Side-chain requirements for an antibody Fv against a DUF4287 protein

The surface covered by the binder was a largely helical face of a DUF4287 domain-containing protein from an unclassified Sphingopyxis, together with its N-terminal loop. The binder was an antibody Fv. None of its variants was made or assayed, and all structures and binding effects are computed.

Target sequence: MMSFQAYLNNVEAKTGKSADELKAIAIDAGLADATGLAPGVKPGAVIDWLKRDFDLGHGHAMSIVAYIKGKRS

Starting Fv: VH: QVQLKQSGAELVRPGASVKLSCKASGYTFNDYFHNWLKKRPGQGLEWIARILLFFDIIYYNENFKDKATLTAEKSSSNVYMQLSSLTSEDSAVYFCAREEFIEGVNRYKGLDVWGTGTTVTVSS VL: DIVMTQSQKFMSTSGGDRVSITCKTSQNVKNSLAWFQQKPGQSPKLLIYSASIRHTGVSDRFTGSGSGTEFIFTISYAQSEDLADYFCHQHNPTTQTFGAGTKLELK

Computed backbone of the complex, before any changes:
């Protein structure tokens, strides 16, 4: 399995957006807040949103969910 | 070599909690999903939850979100499931099972390695 | 939830015959479907994944076919060691469901 940073680098290459930018967009969409996923929002909903709107594969979508939840390494 | 070893049978009282364990060996623990499943006589298997430690992501079946809590201990390659507020409905055999994660392709390769099951009996 | 229906609860064999078990899904699951064998007192054994791909070490007597909403599991000639429960399993990233099973019995 590649590193967490490699997942984030690939996401930026694929979408043109950093993990911070995607988190900000997720907050604006009501899927997240500063501390993690918004109340009542499940990881699967955010993953589906990332796959649909940003054309990410499942592993890359999971990396952004992890980032939103506070993972950095 | 590759195996999942589950903790022994549990006899518990209604209203109590129980914590089941599943120890992985022979592979990179963090890189695989680990699932928990419930089997009662005369019924099909029910999926409870799965965890992937690489991303620290847990998926729960909605029907079990208030019943089951998954945790894991990376250093010992253990996955745990705690069942709370036990009733006779919770008497079952509980399995843990490994699921391969495949990056870039949304392919299901099944639950390829299973533990031997842990019988939980909730006495009335 | 995706409902998995195995309409045959029981099937009988005299030995040596071809046995086919059907699994229908309430929604399109593409090829994300697996078949398992379970004998009494044992854990399930993966036979087929991705609808038609045989798991390593599984006899070529076992085959899977279908896609979308209808899937068929076939034993080309049944043997006594094949007497077991067989069930289908669908998987997506957020949920999984199982068929109730088909028990293969000696006629």
């Amino acid at each position: 399995m590649m590193s967490f940073q490699a997942y984030l680098n690939n996401v930026e290459a694929k979408t043109g957006k950093s993990a911070d930018e995607l988190k900000a967009i997720a907050i604006d969409a009501g899927l997240a807040d500063a501390t993690g996923l918004a109340p009542g929002v499940k990881p699967g909903a955010v993953i589906d949103w990332l796959k649909r709107d940003f054309d990410l594969g499942h592993g890359h979508a999971m990396s952004i969910v992890a980032y939103i939840k506070g993972k950095r390494s | 070599q590759v195996q999942l070893k589950q903790s022994g049978a549990e006899l518990v009282r209604p209203g109590a909690s129980v914590k089941l364990s599943c120890k992985a060996s022979g592979y990179t623990f963090n890189d695989y999903f680990h699932n928990w499943l419930k089997k009662r006589p005369g019924q099909g298997l029910e999926w409870i939850a799965r965890i992937l430690l690489f991303f620290d992501i847990i998926y729960y079946n909605e029907n079990f979100k208030d019943k089951a809590t998954l945790t894991a201990e990376k250093s010992s390659s253990n996955v745990y499931m705690q069942l709370s507020s036990l009733t006779s409905e919770d008497s079952a055999v509980y399995f843990c099972a490994r699921e391969e994660f495949i990056e870039g392709v949304n392919r299901y390769k099944g639950l390829d390695v299973w533990g031997t099951g842990t019988t939980v009996t909730v006495s009335s | 939830d995706i409902v998995m229906t195995q309409s045959q609860k029981f099937m009988s064999t005299s030995g040596g015959d071809r046995v086919s078990i059907t699994c229908k899904t309430s929604q399109n699951v593409k090829n994300s479907l697996a078949w398992f064998q379970q004998k009494p007192g044992q854990s399930p054994k993966l036979l087929i994944y991705s609808a038609s791909i045989r798991h390593t070490g599984v006899s070529d007597r076992f085959t899977g076919s279908g896609s979308g909403t209808e899937f068929i599991f076939t034993i080309s000639y049944a043997q006594s060691e094949d007497l077991a429960d067989y069930f289908c399993h669908q998987h997506n990233p957020t949920t999984q469901t199982f068929g109730a099973g088909t028990k293969l019995e000696l006629k």

Binder residues are marked HC (heavy chain) or LC (light chain), and unmarked residues belong to the target. Numbering is sequential along each chain and follows no antibody scheme.

In the starting model, CDR-H2 laid HC F55 against F4, Y7, M62, S63 and A66, while HC F33, HC L52, HC I57 and HC F101 also gathered around M62. HC E103 hydrogen-bonded to Y7, H60 and the backbone of G59, and LC P93 rested on H58. At each step, a script applied substitutions to the best design so far, against which the result was judged.

In step 1, the binder with HC N106->D was predicted to outbind the starting design. This CDR-H3 position made no stable target contact as either amide or carboxylate, so direct contacts did not explain the gain. The substitution was carried forward.

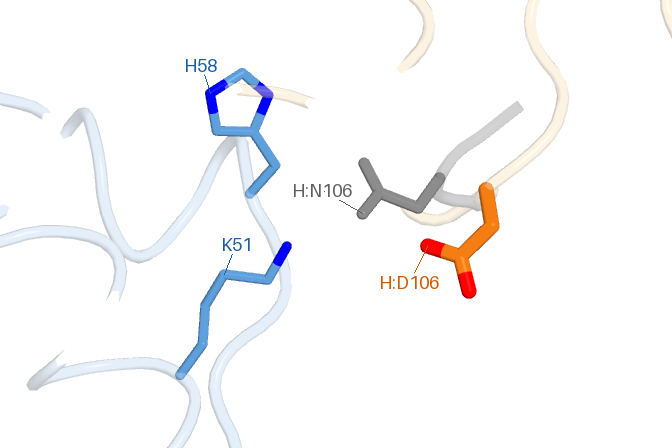
HC N106->D with target K51 and H58, the old side chain in gray, the new one in orange and target residues in blue. Throughout, dashed lines are the polar contacts of just the one model drawn; some don't hold up in repeat predictions, and the text doesn't count them.

Step 2 changed the binder by HC F33->I/F55->Y/Y59->R, and severe impairment of predicted binding followed. HC F33 had lain against M62, HC F55 had filled the patch around it, and HC Y59 had touched I47 and hydrogen-bonded to H58. The variant could not be placed reliably on the target, leaving its contacts unknown and the blame unassigned. It was discarded.

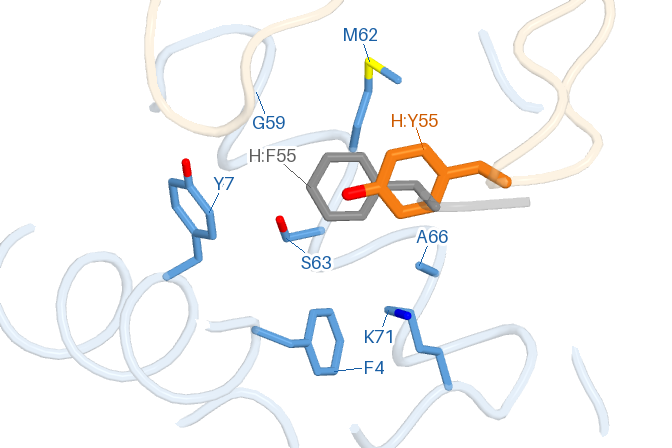
HC F55->Y with target F4, Y7, M62, S63 and A66.

When HC F101->Y/V105->Y and LC L33->V were made in step 3, predicted binding fell sharply. In CDR-H3, HC F101 had touched M1, G59 and M62, whereas the tyrosine reached only G59. A more polar ring may have suited the methionines poorly, although the other substitutions, both without stable target contacts, could have disturbed their loops. None was kept.

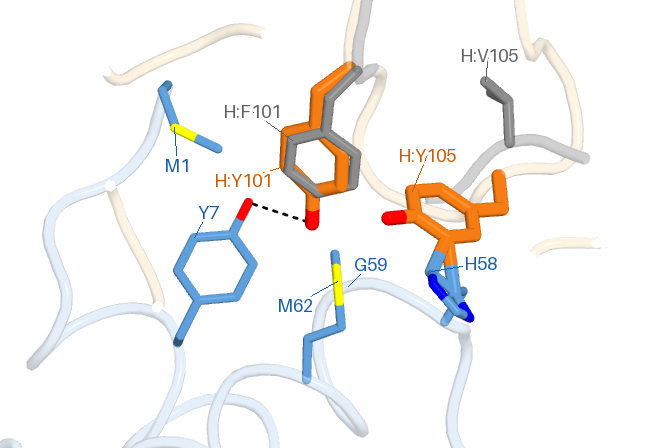
HC F101->Y/V105->Y with target M1, Y7, H58, G59 and M62.

In step 4, the binder with HC F55->Y alone was predicted to fall far short of the best design so far. The phenylalanine had nestled among F4, Y7, M62, S63 and A66, but with tyrosine no dependable complex emerged. The added hydroxyl probably lacked room or was costly to bury in this mostly nonpolar site. This substitution could by itself have accounted for the failure in step 2.

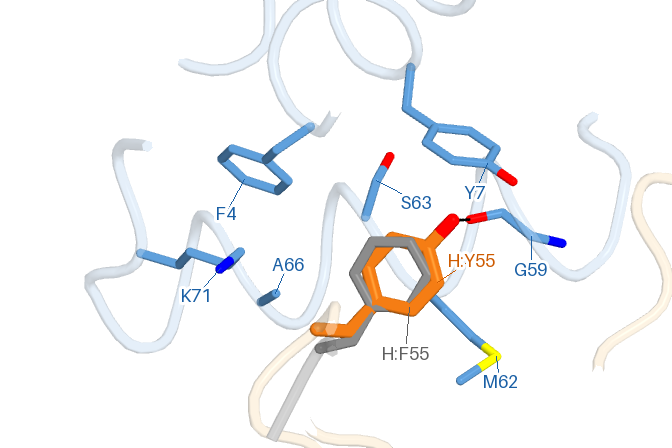
HC F55->Y among target F4, Y7, G59, M62, S63 and A66.

Step 5 introduced HC G104->K, and the computed consequence was weaker binding. Neither residue engaged the target steadily from this CDR-H3 position, although HC F54 gained a contact with S3. The contacts offered no reason for the decline, and the glycine stayed.

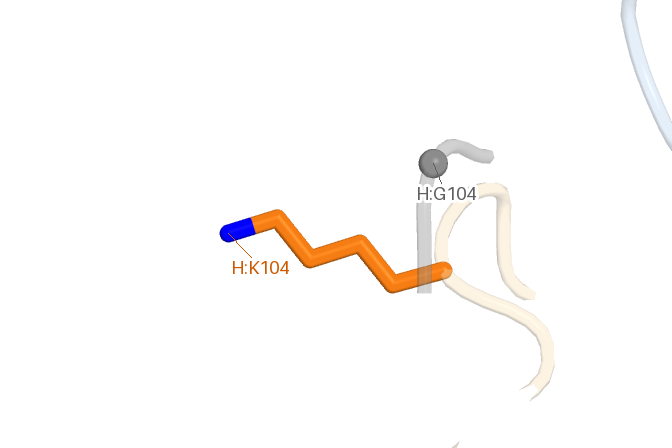
HC G104->K, with no target residue near enough to be drawn.

When HC L52->A/F101->K/G104->K was made in step 6, predicted binding went up. The smaller HC A52 still touched M62, and HC R50 now joined it there. HC K101 exchanged the phenylalanine's contacts with M1, G59 and M62 for packing against Y7, to which its backbone also hydrogen-bonded. HC F54 gained F4 and HC I57 gained P43, while HC E103 stopped packing against Y7 and H60, and HC D56 lost its backbone bond to K69. Since HC K104 made no stable contact and had been unfavorable alone, the gain probably came from the other substitutions or from the combination. All three were carried forward.

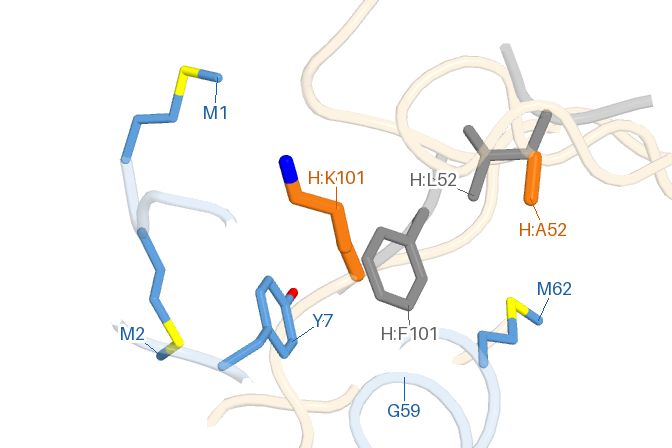
HC L52->A/F101->K with target M1, M2, Y7, G59 and M62.

In step 7, the binder with HC K101->F/D106->N and LC N92->T underperformed the best design so far in predicted binding. The restored phenylalanine only grazed Y7, without the backbone hydrogen bond, and HC R50 left M62. HC N106 made no stable contact, and LC T92 in CDR-L3 preserved a backbone bond to K51. This suggested that lysine was preferable at HC position 101, but the favorable change of step 1 had also been undone.

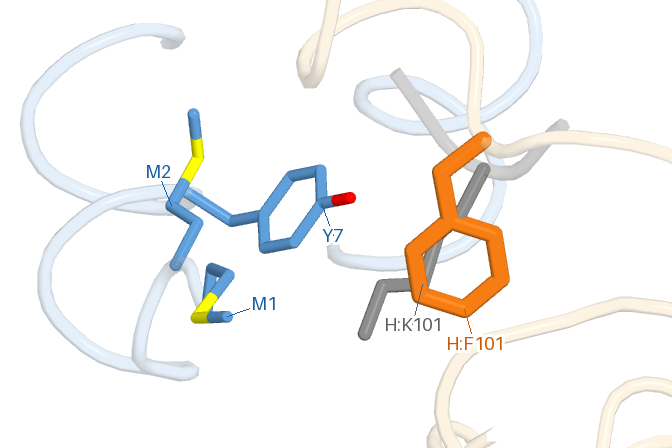
HC K101->F with target M1, M2 and Y7.

Step 8 altered the binder by HC F33->Y, which impaired modelled binding. The CDR-H1 ring still met M62, but HC R50 lost that methionine, and LC T94 no longer packed against I47 and D48. The hydroxyl may have nudged the surrounding loops out of register, and the phenylalanine was retained.

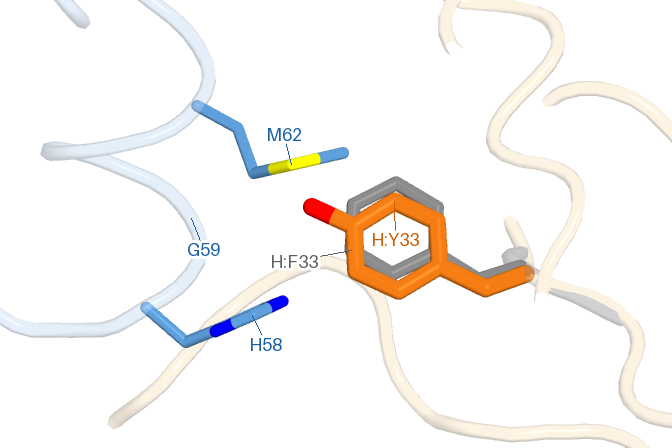
HC F33->Y with target H58, G59 and M62.

With LC T94->L in step 9, predicted binding went down. This CDR-L3 threonine had lain against I47, D48 and H58 and hydrogen-bonded to D48 through both backbone and side chain. Leucine touched G44 and I47 but formed neither bond, and HC E103 lost its hold on G57, H58 and G59. Extra hydrophobic bulk apparently could not replace a small hydroxyl donor beside the carboxylate.

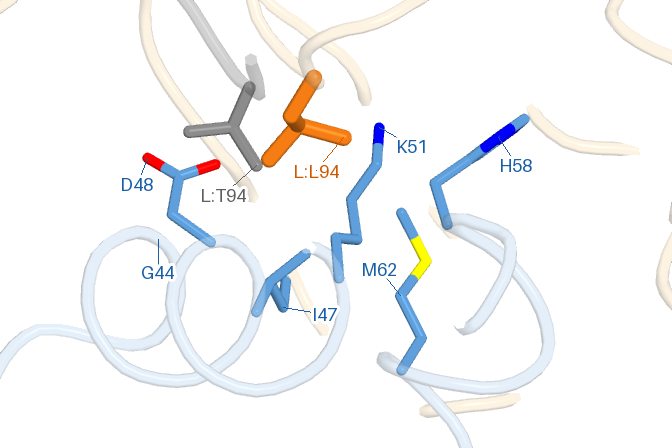
LC T94->L with target G44, I47, D48 and H58.

In step 10, the binder with HC I57->L and LC S32->D/N92->Y was computed to outbind the best design so far. In CDR-H2, HC L57 kept M62 and V65 and traded P43 for K69, while HC A52 lost M62. LC Y92 preserved the backbone bond to K51 and added packing against it, as an aromatic ring can along the methylenes of a lysine. LC D32 in CDR-L1 had no steady partner. Either new contact may have helped, but no substitution was isolated, and all were carried forward.

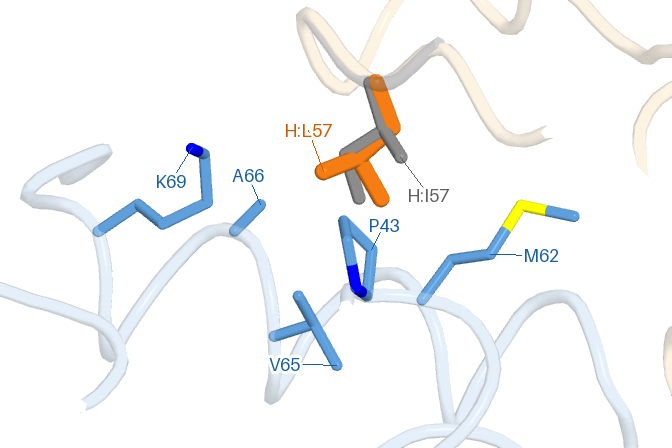
HC I57->L with target P43, M62, V65, A66 and K69.

Step 11 changed the binder by HC D56->E/E103->H and LC Y92->F, bringing a large loss of predicted binding. The Fv adopted a different pose. HC D56 had only brushed K69, and HC E103 had brushed M2. Now HC E56 formed a salt bridge with K42, HC H103 met D53, and LC F92 lay against D28 instead of K51. These contacts belonged to a displaced interface and said little about the individual substitutions, which were dropped.

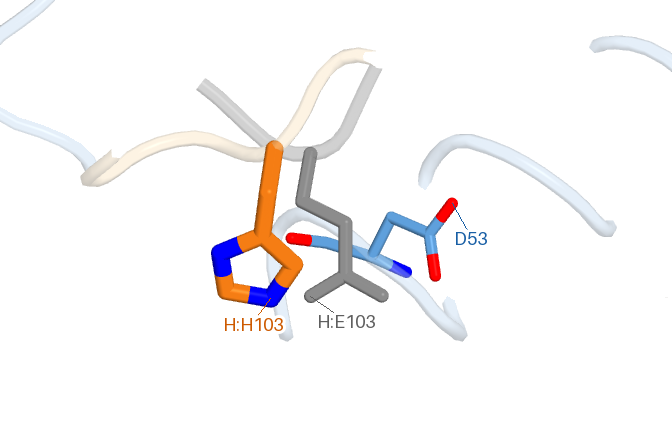
HC E103->H with target D53, the old binder superimposed on the new pose.

When HC F54->L was made in step 12, modelled binding declined. The CDR-H2 leucine kept Y7 and the backbone hydrogen bond to K71 but lost F4. Gains elsewhere, at H58 and G59, did not compensate, which suggested that the broader ring was useful for spanning F4 and Y7.

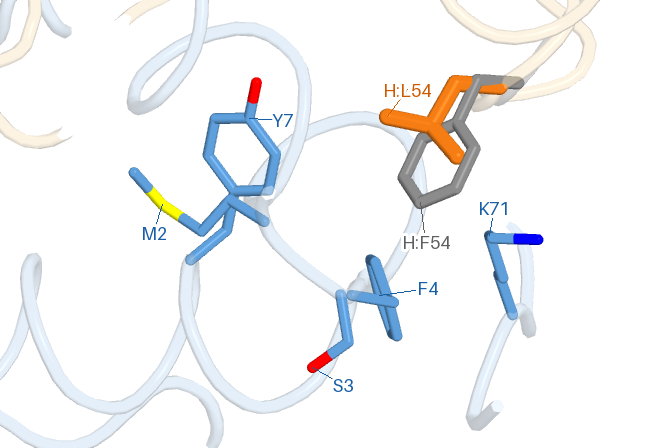
HC F54->L with target F4, Y7 and K71.

In step 13, the binder with HC F54->N was predicted to bind less well than the best design so far. The backbone bond to K71 again survived, but packing against both F4 and Y7 disappeared. HC Y59 also lost P43, while HC D106 gained H60. Together with step 12, this pointed to aromatic packing as the contribution of HC F54, which was retained.

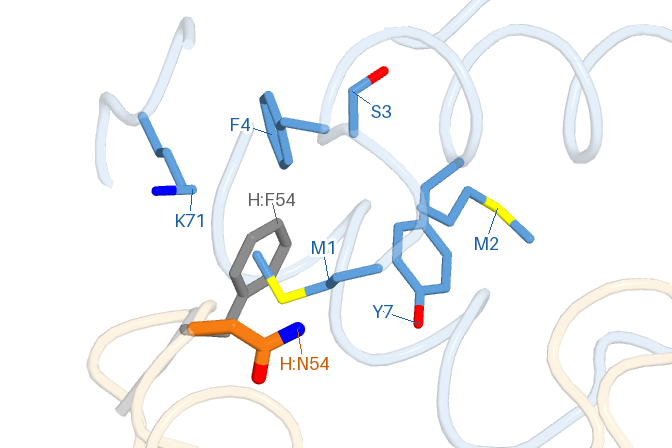
HC F54->N with target M2, S3, F4, Y7 and K71.

Step 14 introduced HC F55->Y and LC Y92->G/P93->T, and computed binding was greatly impaired. HC Y55 found a hydrogen bond to the backbone of G59 but lost Y7. LC G92 kept the backbone bond to K51 without the packing, and LC T93, like the proline, only skimmed D48 and K51. LC T94 stopped packing against I47 and D48. The causes could not be separated, but the result agreed with step 4, even though the tyrosine now had a polar partner.

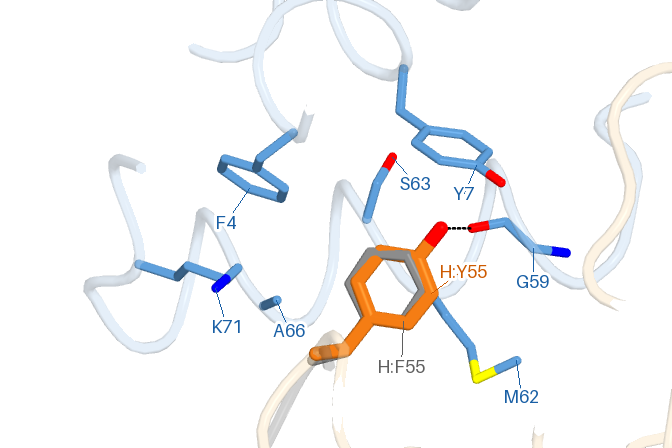
HC F55->Y with target F4, Y7, G59, M62 and A66.

With HC R50->F/F55->D/I58->V in step 15, predicted binding dropped steeply. HC F50 still met M62, and HC V58 gave up only a marginal contact with P43. HC D55, however, lost F4, Y7 and S63 and scarcely reached M62 and A66, while HC L57 came away from M62 and V65. A short, charged side chain in the hydrophobic patch was the likeliest cause, although it was not tested alone.

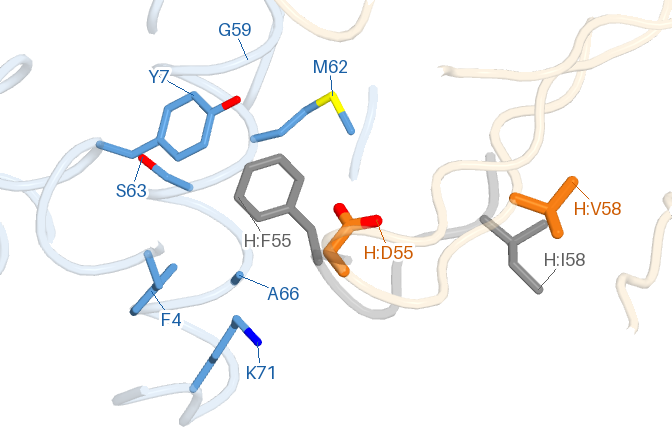
HC F55->D/I58->V with target F4, Y7, M62, S63 and A66.

In step 16, the binder with HC F33->V/L57->I and LC P93->K was predicted to underperform the best design so far. HC V33 hardly reached M62, and HC I57 returned from K69 to P43. LC K93 stayed at the fringe of D48 and K51 without forming a salt bridge. HC R50 lost M62 and LC Y92 lost its packing against K51, so thinner coverage of these residues plausibly contributed.

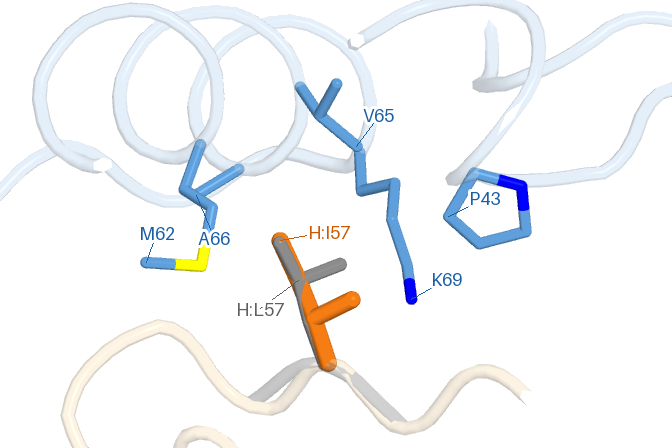
HC L57->I with target P43, M62, V65, A66 and K69.

The best design overall was that of step 10, which carried HC L52->A/I57->L/F101->K/G104->K/N106->D and LC S32->D/N92->Y. It was predicted to bind far better than the starting Fv, and its interface was modelled with confidence.

Final Fv: VH: QVQLKQSGAELVRPGASVKLSCKASGYTFNDYFHNWLKKRPGQGLEWIARIALFFDLIYYNENFKDKATLTAEKSSSNVYMQLSSLTSEDSAVYFCAREEKIEKVDRYKGLDVWGTGTTVTVSS VL: DIVMTQSQKFMSTSGGDRVSITCKTSQNVKNDLAWFQQKPGQSPKLLIYSASIRHTGVSDRFTGSGSGTEFIFTISYAQSEDLADYFCHQHYPTTQTFGAGTKLELK

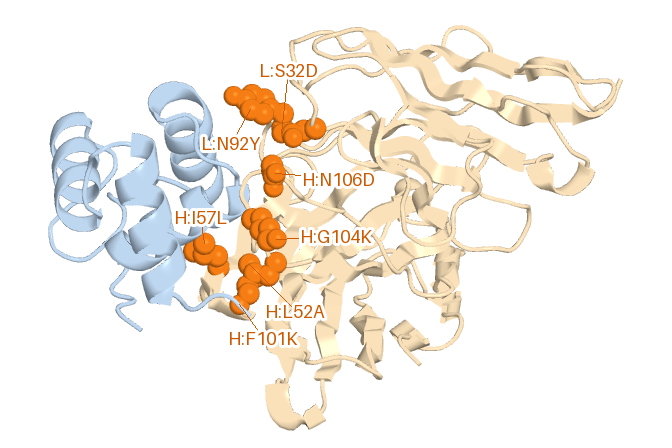
The final complex, with the target in pale blue, the binder in pale orange and side chains that differ from the start as orange spheres.

The predictions favored a binder that covered F4, Y7, M62 and their neighbors with closely fitted nonpolar side chains. The clearest preference was for phenylalanine at HC position 55, supported by phenylalanines at HC 54, across F4 and Y7, and at HC 33, against M62. At the polar edge, they favored a small hydrogen-bond donor, LC T94, beside D48. HC K101 against Y7, HC L57 along M62, V65 and K69, and LC Y92 against K51 were favored only as parts of combinations, while HC D106 helped for reasons the contacts left open. The changes to avoid, by these predictions, were adding a hydroxyl at HC 33 or HC 55, replacing the phenylalanines with smaller or polar residues, and trading the hydrogen bonds to D48 for hydrophobic bulk.